# Nanobody variants against a P27 family phage terminase small subunit

The target was a P27 family phage terminase small subunit from Coriobacteriia, possibly a single domain of it.

Target sequence: MPPTKPPGIARDAFKSAKWDELTQGRNFTMSDMPVLALLVQWYAVVQRCIDDMSDAGGQVAYQNDMGDLKALPQIGIMKQASAEIRQLNKQLGINDEAGRRPPLAARPSSSPS

Starting nanobody, numbered sequentially: EVQLVESGGGLVQPGGSLRLSCAASGYSLRFYDMGWYRQAPGKGREFVAAISWDGDTNYADSVKGRFTISRDNSKNTVYLQMNSLRAEDTAVYYCAALVVTSISNYYWGQGTQVTVSS

A model of the two together, with the target as the first chain:
């Protein structure tokens, strides 16, 4: 059975567009559906982090009361989300499919977690 | 829309070195994964090296140990240091950018020619 876009993804414009981008030109099974859905949610997390930092004037750091420069919490979240995205793409074969568009980055595997 | 401009290509002898640059104007590359690809005459486009928005790198086997990709977000620029160049490295080198939330909306530079010949 070809995969059907989950309702929660279909109702969100960003997630719906991401689902379409991920599934275009690829064949996934019903057993891939939970992994595809999770991947879409991680992309949404990354976009939220970018949007939050844009609302804060585009900064990636702040100065604490002691004068130290500290990374915004969103940077750490994005690093973790990026690692999860790489693992899910590998599991889905998105970056390893022969004869499709080459990946921009053939990122190294993250540590197993 | 991101516009990328490569520079630093040229003619070099085997064993020589070149440093390619890729810069964007008007747009921050901070949240972009960046890469270098190359295309030799009569061949398809080939992956060379990539650097993620947060600094992780990856290389094609054919260039490991000879090429180094790096980025300087303060200059909005990505570099490819190419050492120990060989005739097989002759190609047009393209910079590519992909925002971290996309898998398909690539931006490409115009390319810079690298020729390795005695």
């Amino acid at each position: 059975m070809p995969p059907t876009k989950p309702p929660g993804i279909a109702r969100d414009a960003f997630k719906s567009a991401k689902w379409d981008e991920l599934t275009q030109g690829r064949n996934f099974t019903m057993s891939d559906m939970p992994v595809l859905a999770l991947l879409v949610q991680w992309y949404a997390v990354v976009q939220r982090c970018i949007d939050d930092m844009s609302d804060a004037g585009g900064q990636v750091a702040y100065q604490n009361d002691m004068g130290d420069l500290k990374a915004l919490p969103q940077i750490g979240i994005m690093k973790q989300a990026s690692a999860e995205i790489r693992q899910l793409n590998k599991q889905l074969g998105i970056n390893d499919e022969a004869g499709r568009r080459p990946p921009l980055a053939a990122r190294p595997s993250s540590s197993p977690s | 829309e991101v516009q990328l401009v490569e520079s630093g290509g040229g003619l070099v002898q085997p064993g020589g070195s070149l440093r390619l640059s890729c810069a964007a104007s008007g747009y921050s590359l901070r949240f972009y994964d960046m890469g270098w690809y190359r295309q030799a005459p009569g061949k398809g486009r080939e992956f060379v090296a990539a650097i993620s928005w947060d600094g992780d790198t990856n290389y094609a086997d054919s260039v490991k140990g000879r090429f180094t990709i790096s980025r300087d977000n303060s200059k909005n620029t990505v570099y490819l240091q190419m050492n120990s160049l060989r005739a097989e490295d002759t190609a047009v080198y393209y910079c590519a950018a992909l925002v971290v939330t996309s898998i398909s909306n690539y931006y490409w530079g115009q390319g810079t020619q690298v020729t390795v010949s005695s």

All structures and binding effects were predicted by computer, and none was measured.

Variant 1. Aspartate 33 was changed to valine and tyrosine 106 to phenylalanine. Asp33 had no steady contact, while Tyr106 lay against target Leu104 and hydrogen-bonded to its backbone. The modelled interface deteriorated sharply, leaving no reliable pose. Phenylalanine lacks the hydroxyl for such a bond, though either change could have been responsible.

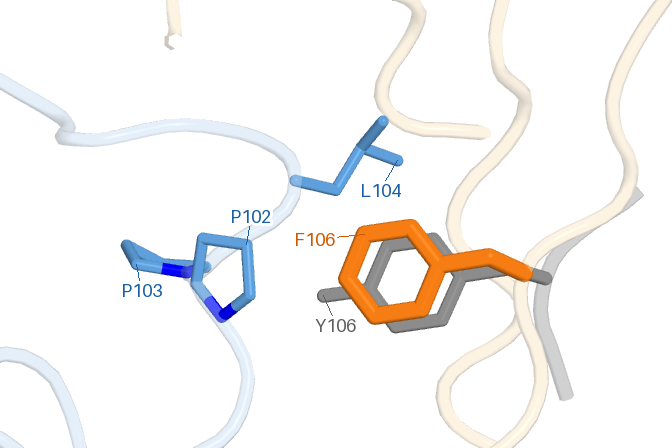
Tyrosine 106 to phenylalanine, overlaid on the earlier pose near target Pro103 and Leu104 (old side chain gray, new orange, target blue). Here and below, any dashes link polar atoms that lie close in one sampled model; only those that persist from model to model count as bonds in the text.

Variant 2. This changed alanine 50 to leucine, alanine 96 to glutamate and isoleucine 103 to tryptophan. The alanines made little or no contact; Ile103, in CDR3, rested on target Glu21 and Leu22. Predicted binding was far worse, and the nanobody could not be placed confidently. Three larger side chains may have caused crowding.

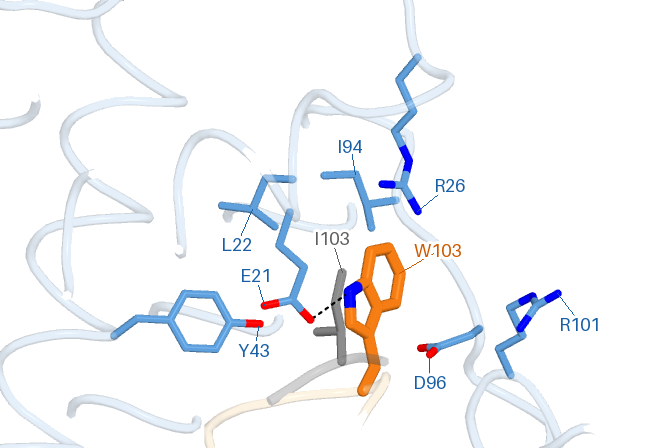
Isoleucine 103 to tryptophan, with target Glu21, Leu22 and Tyr43.

Variant 3. Arginine 30 was changed to tyrosine and aspartate 54 to leucine. Arg30 had grazed target Val60 and Ile75, and Asp54 target Lys79. The variant was expected to be a stronger binder and became the baseline. Tyr30 packed against Val60 and Leu54 against Lys79, so added nonpolar contact at either site probably helped.

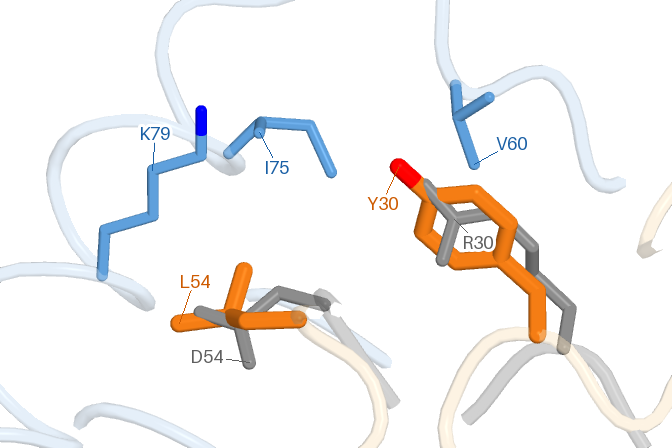
Arginine 30 to tyrosine and aspartate 54 to leucine, with target Val60, Ile75 and Lys79.

Variant 4. The changes were phenylalanine 31 to valine, aspartate 56 to glutamine, asparagine 58 to lysine and tyrosine 106 to aspartate. Phe31, in CDR1, covered target Ile50, Met53, Val60, Ile75 and Met78. The others met target Arg86 (faintly), Ala98/Arg100 and Arg101/Leu104, respectively. A much weaker binder was predicted, with no dependable pose. Valine may have been too small for that hydrophobic patch.

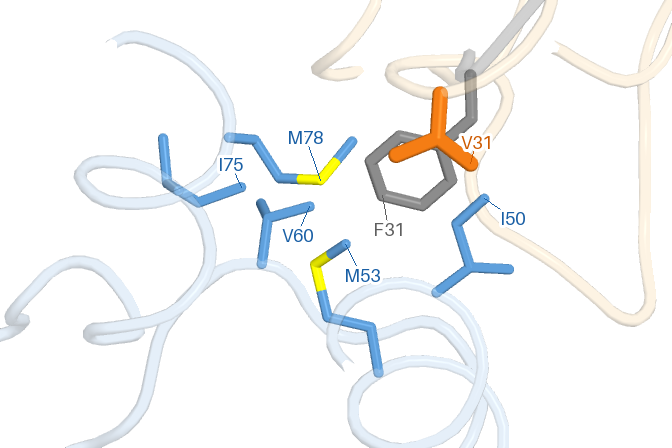
Phenylalanine 31 to valine, with target Ile50, Met53, Val60, Ile75 and Met78.

Variant 5. This changed serine 52 to glycine, leucine 54 to aspartate and tyrosine 106 to arginine. Ser52 had no stable contact, Leu54 touched target Lys79, and Tyr106 target Arg101 and Leu104. The modelled interface deteriorated. Asp54 and Arg106 formed salt bridges with target Arg86 and Asp96, but the pose shifted, and lost contacts with target Glu21, Arg100 and Arg101 perhaps outweighed them.

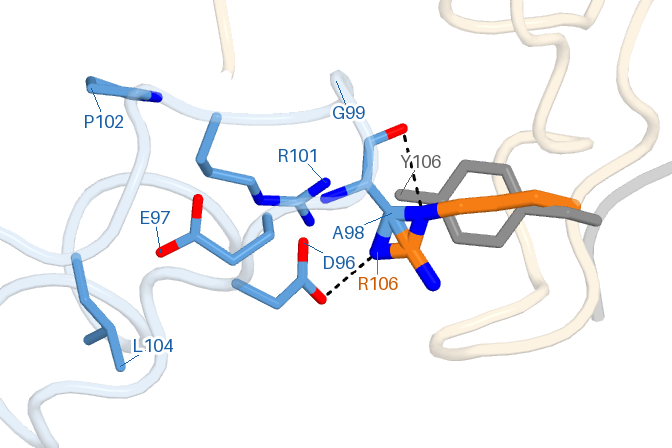
Tyrosine 106 to arginine, with target Asp96, Arg101 and Leu104.

Variant 6. The changes were phenylalanine 31 to isoleucine, leucine 54 to isoleucine, serine 102 to valine and tyrosine 106 to arginine. Ser102 had hydrogen-bonded to target Glu21; the others contacted the hydrophobic patch, Lys79 and Arg101/Leu104 on the target, as before. The variant was predicted to bind far worse and had no convincing pose. Losing the Phe31 ring or the Ser102 hydroxyl was a plausible cause.

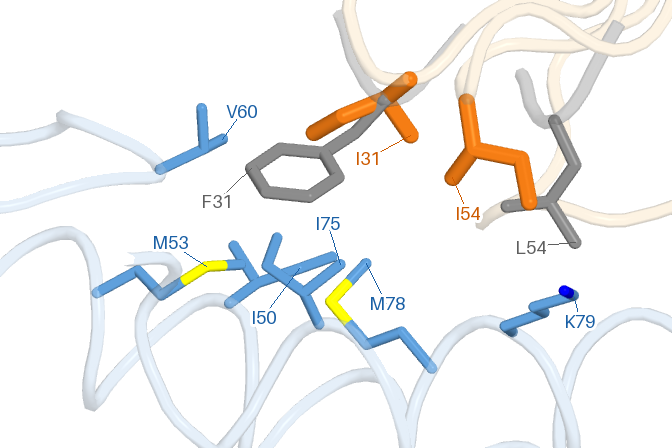
Phenylalanine 31 and leucine 54 each to isoleucine, with target Ile50, Met78 and Lys79.

Variant 7. This changed leucine 54 to tyrosine, valine 100 to phenylalanine, serine 102 to aspartate and isoleucine 103 to leucine. Leu54 had touched target Lys79, Val100 had brushed target Tyr43, Val46, Ile50 and Met78, and the other two had held target Glu21. The modelled interface deteriorated badly, without a trustworthy pose. Asp102 may have repelled Glu21, or Phe100 may have lacked room.

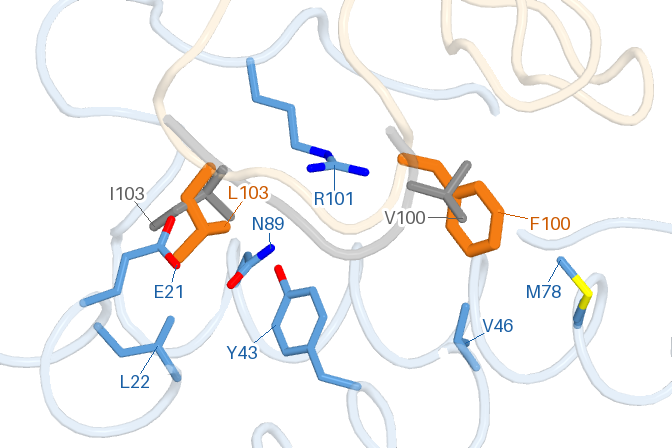
Isoleucine 103 to leucine and valine 100 to phenylalanine, with target Glu21, Leu22 and Val46.

Variant 8. The changes were tyrosine 30 to arginine, serine 52 to aspartate and isoleucine 103 to valine. Tyr30 had rested on target Val60 and Ile103 on target Glu21, Leu22 and Ile94; Ser52 had no regular partner. A far weaker binder was expected, and its placement was uncertain. Reduced nonpolar packing or the new charge at 52 could have been the cause.

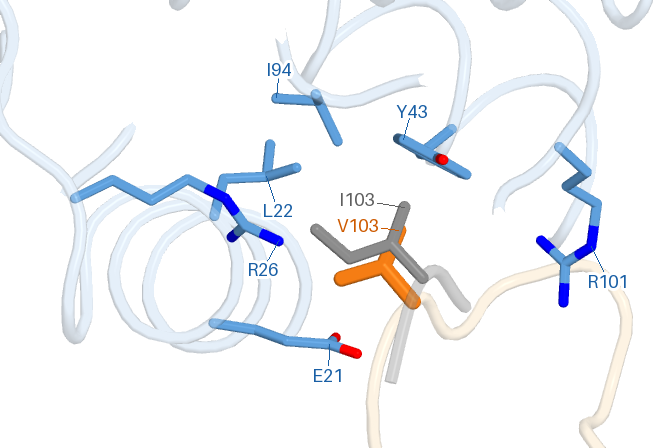
Isoleucine 103 to valine, with target Glu21, Leu22 and Ile94.

Variant 9. This changed leucine 54 to aspartate, aspartate 56 to asparagine and valine 99 to histidine. Leu54 had packed against target Lys79, Asp56 had grazed target Arg86, and Val99 had no lasting contact. The modelled interface improved, making this the baseline. Asp54 retained the Lys79 contact and added a salt bridge to Arg86, suggesting that an acid suited this basic site. Asn56 and His99 made only faint contacts, while binder Phe47, Trp53 and Val100 gained packing.

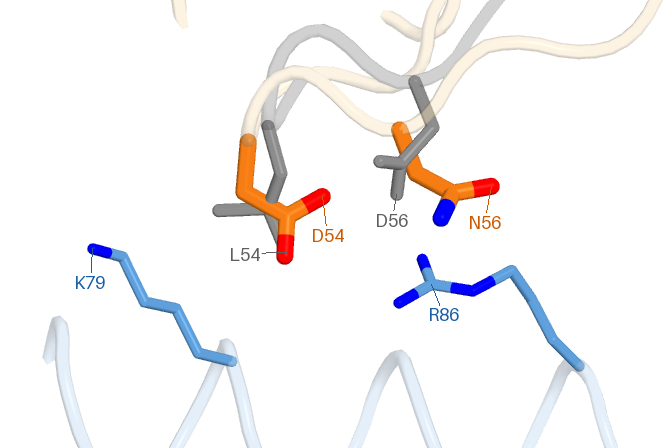
Leucine 54 to aspartate and aspartate 56 to asparagine, with target Lys79 and Arg86.

Variant 10. Serine 52 was changed to phenylalanine and aspartate 54 to glutamate. Ser52 had skimmed target Arg86, with which Asp54 formed its salt bridge. Predicted binding was essentially unchanged, and the baseline stayed. Glu54 preserved the bridge, suggesting that either acid could serve; Phe52 packed against Arg86 without evident benefit.

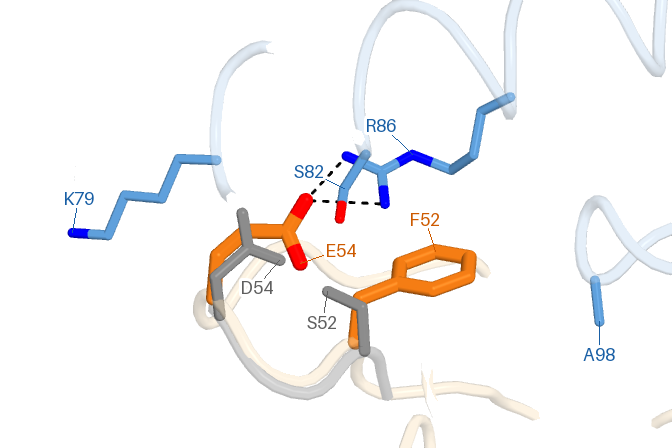
Aspartate 54 to glutamate and serine 52 to phenylalanine, with target Lys79 and Arg86.

Variant 11. This changed valine 100 to tyrosine and serine 104 to tyrosine. Val100 had sat against target Val46, while Ser104 had no steady partner. The variant was predicted to bind much worse, with no credible pose. As in variant 7, a ring at 100 may have been too bulky.

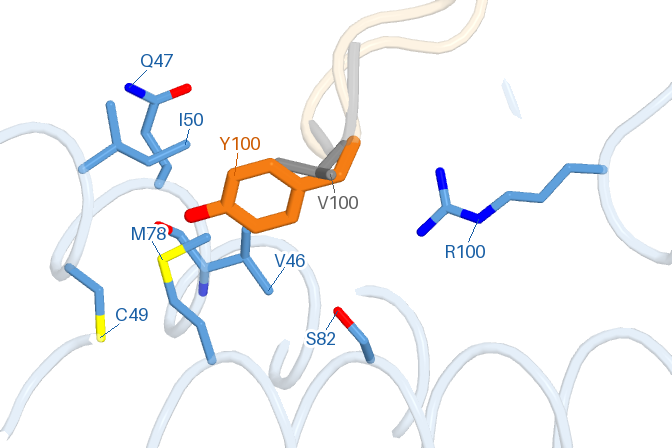
Valine 100 to tyrosine, overlaid on the earlier pose near target Val46, Ile50 and Met78.

Variant 12. The changes were tyrosine 30 to glycine and serine 102 to threonine. Tyr30 had covered target Val60, and Ser102 had lightly touched target Lys18, Glu21 and Tyr43. A weaker binder was expected. The pose moved, Thr102 hydrogen-bonded through its backbone to target Arg101, and Gly30 made no steady contact. Uncovering Val60 probably contributed.

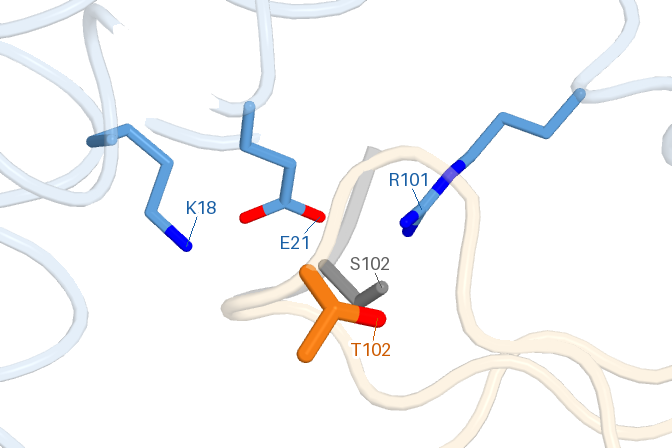
Serine 102 to threonine, with target Lys18, Glu21 and Arg101.

Variant 13. Asparagine 58 was changed to valine and serine 104 to asparagine. Asn58 had just reached target Ala98, and Ser104 lacked a stable contact. The variant was predicted to bind better and became the baseline. Val58 packed against target Glu97 and Ala98, while Asn104 hydrogen-bonded to target Glu21 and Arg26. Its amide, both donor and acceptor, seemed well suited there, although either change could have helped.

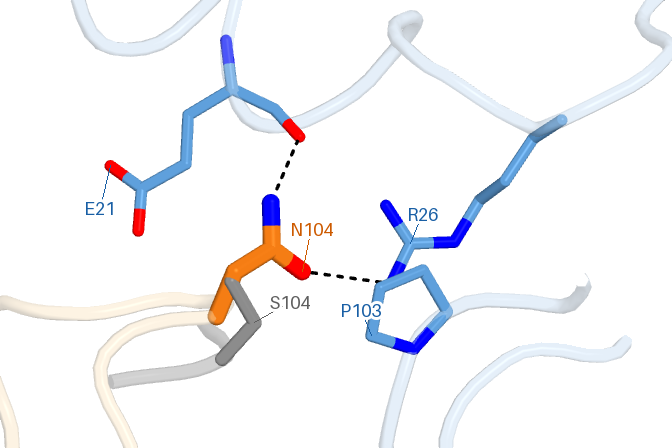
Serine 104 to asparagine, with target Glu21, Arg26 and Pro103.

Variant 14. This changed serine 52 to glycine, valine 58 to serine, tyrosine 59 to leucine and tyrosine 106 to arginine. On the target, Ser52 had grazed Arg86, Val58 had touched Glu97 and Ala98, and Tyr106 Arg101 and Pro102; Tyr59 had no steady contact. The modelled interface improved, and all four were kept. Arg106 formed a salt bridge with target Asp96, which binder Tyr37 and Phe47 also engaged. Ser58 still touched Glu97, and Asn56 hydrogen-bonded to Arg86. These gains apparently outweighed lost contacts with target Arg100 and Val46. Gly52 and Arg106 had also appeared in variant 5, so any benefit probably depended on the surrounding residues.

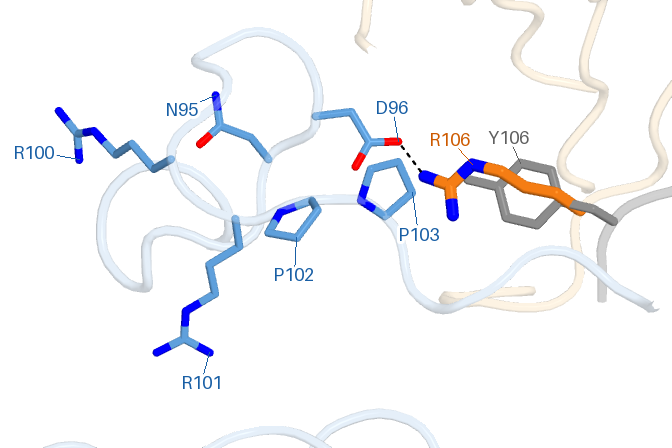
Tyrosine 106 to arginine, with target Asp96, Arg101 and Pro102.

Variant 15. The changes were asparagine 56 to tyrosine and isoleucine 103 to tryptophan. Asn56 had hydrogen-bonded to target Arg86, and Ile103 had nestled among target Lys18, Glu21, Leu22 and Tyr43. Predicted binding was worse. Both rings made packing contacts, but the pose shifted, and hydrogen bonds from binder positions 37, 56 and 104 were lost. The added bulk probably displaced them.

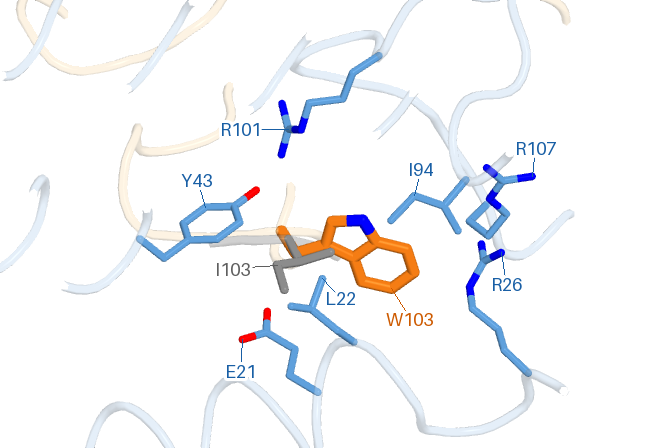
Isoleucine 103 to tryptophan, with target Glu21, Leu22 and Ile94.

Variant 16. This changed tryptophan 53 to tyrosine, asparagine 56 to valine, serine 102 to asparagine and arginine 106 to lysine. Trp53 had lain across target Ile75, Met78 and Lys79 and hydrogen-bonded to Ser82; the others had bonded to target Arg86, Glu21 and Asp96, respectively. A much weaker binder was expected. In a shifted pose, Tyr53 kept the Ser82 bond but left Ile75, and the other three bonds vanished. New contacts with target Arg101 apparently did not compensate.

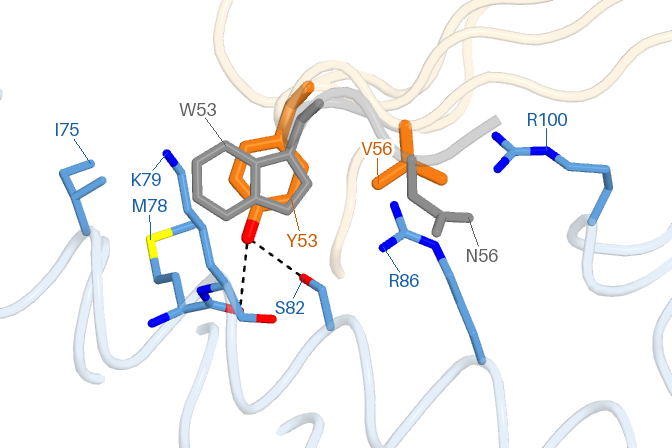
Tryptophan 53 to tyrosine and asparagine 56 to valine, with target Met78, Ser82 and Arg86.

Variant 14 was the best overall, with a confidently modelled interface and far better predicted binding than the start.

Final nanobody: EVQLVESGGGLVQPGGSLRLSCAASGYSLYFYDMGWYRQAPGKGREFVAAIGWDGNTSLADSVKGRFTISRDNSKNTVYLQMNSLRAEDTAVYYCAALHVTSINNRYWGQGTQVTVSS

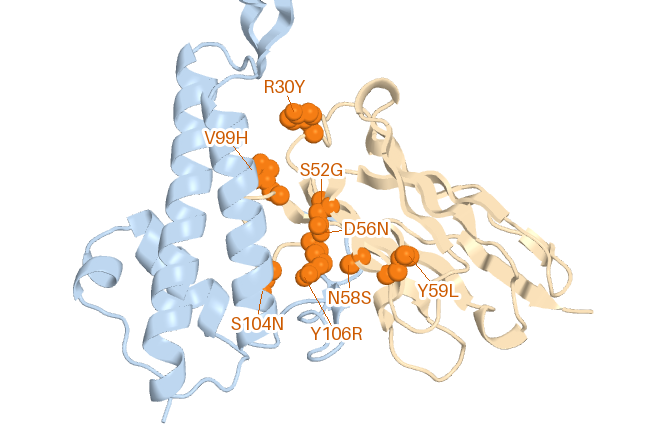
The final complex, with the target pale blue, the binder pale orange and side chains differing from the start as orange spheres.

Because changes always came in groups, preferences at single positions remained inferences. The predictions favored large aromatics, Phe31 and Trp53, on the target's hydrophobic surface around Ile50, Met53, Ile75 and Met78, with Tyr30 nearby. They favored an acid at binder position 54 and Asn56 facing target Arg86, and Arg106 with framework Tyr37 and Phe47 around target Asp96. In CDR3, they favored compact Val100 against target Val46, and Thr101, Ser102, Ile103 and Asn104 for packing and hydrogen bonding around target Lys18, Glu21, Leu22 and Arg26. They argued against smaller side chains at 31 or 53, rings at 100, and replacing Ser102 or Ile103.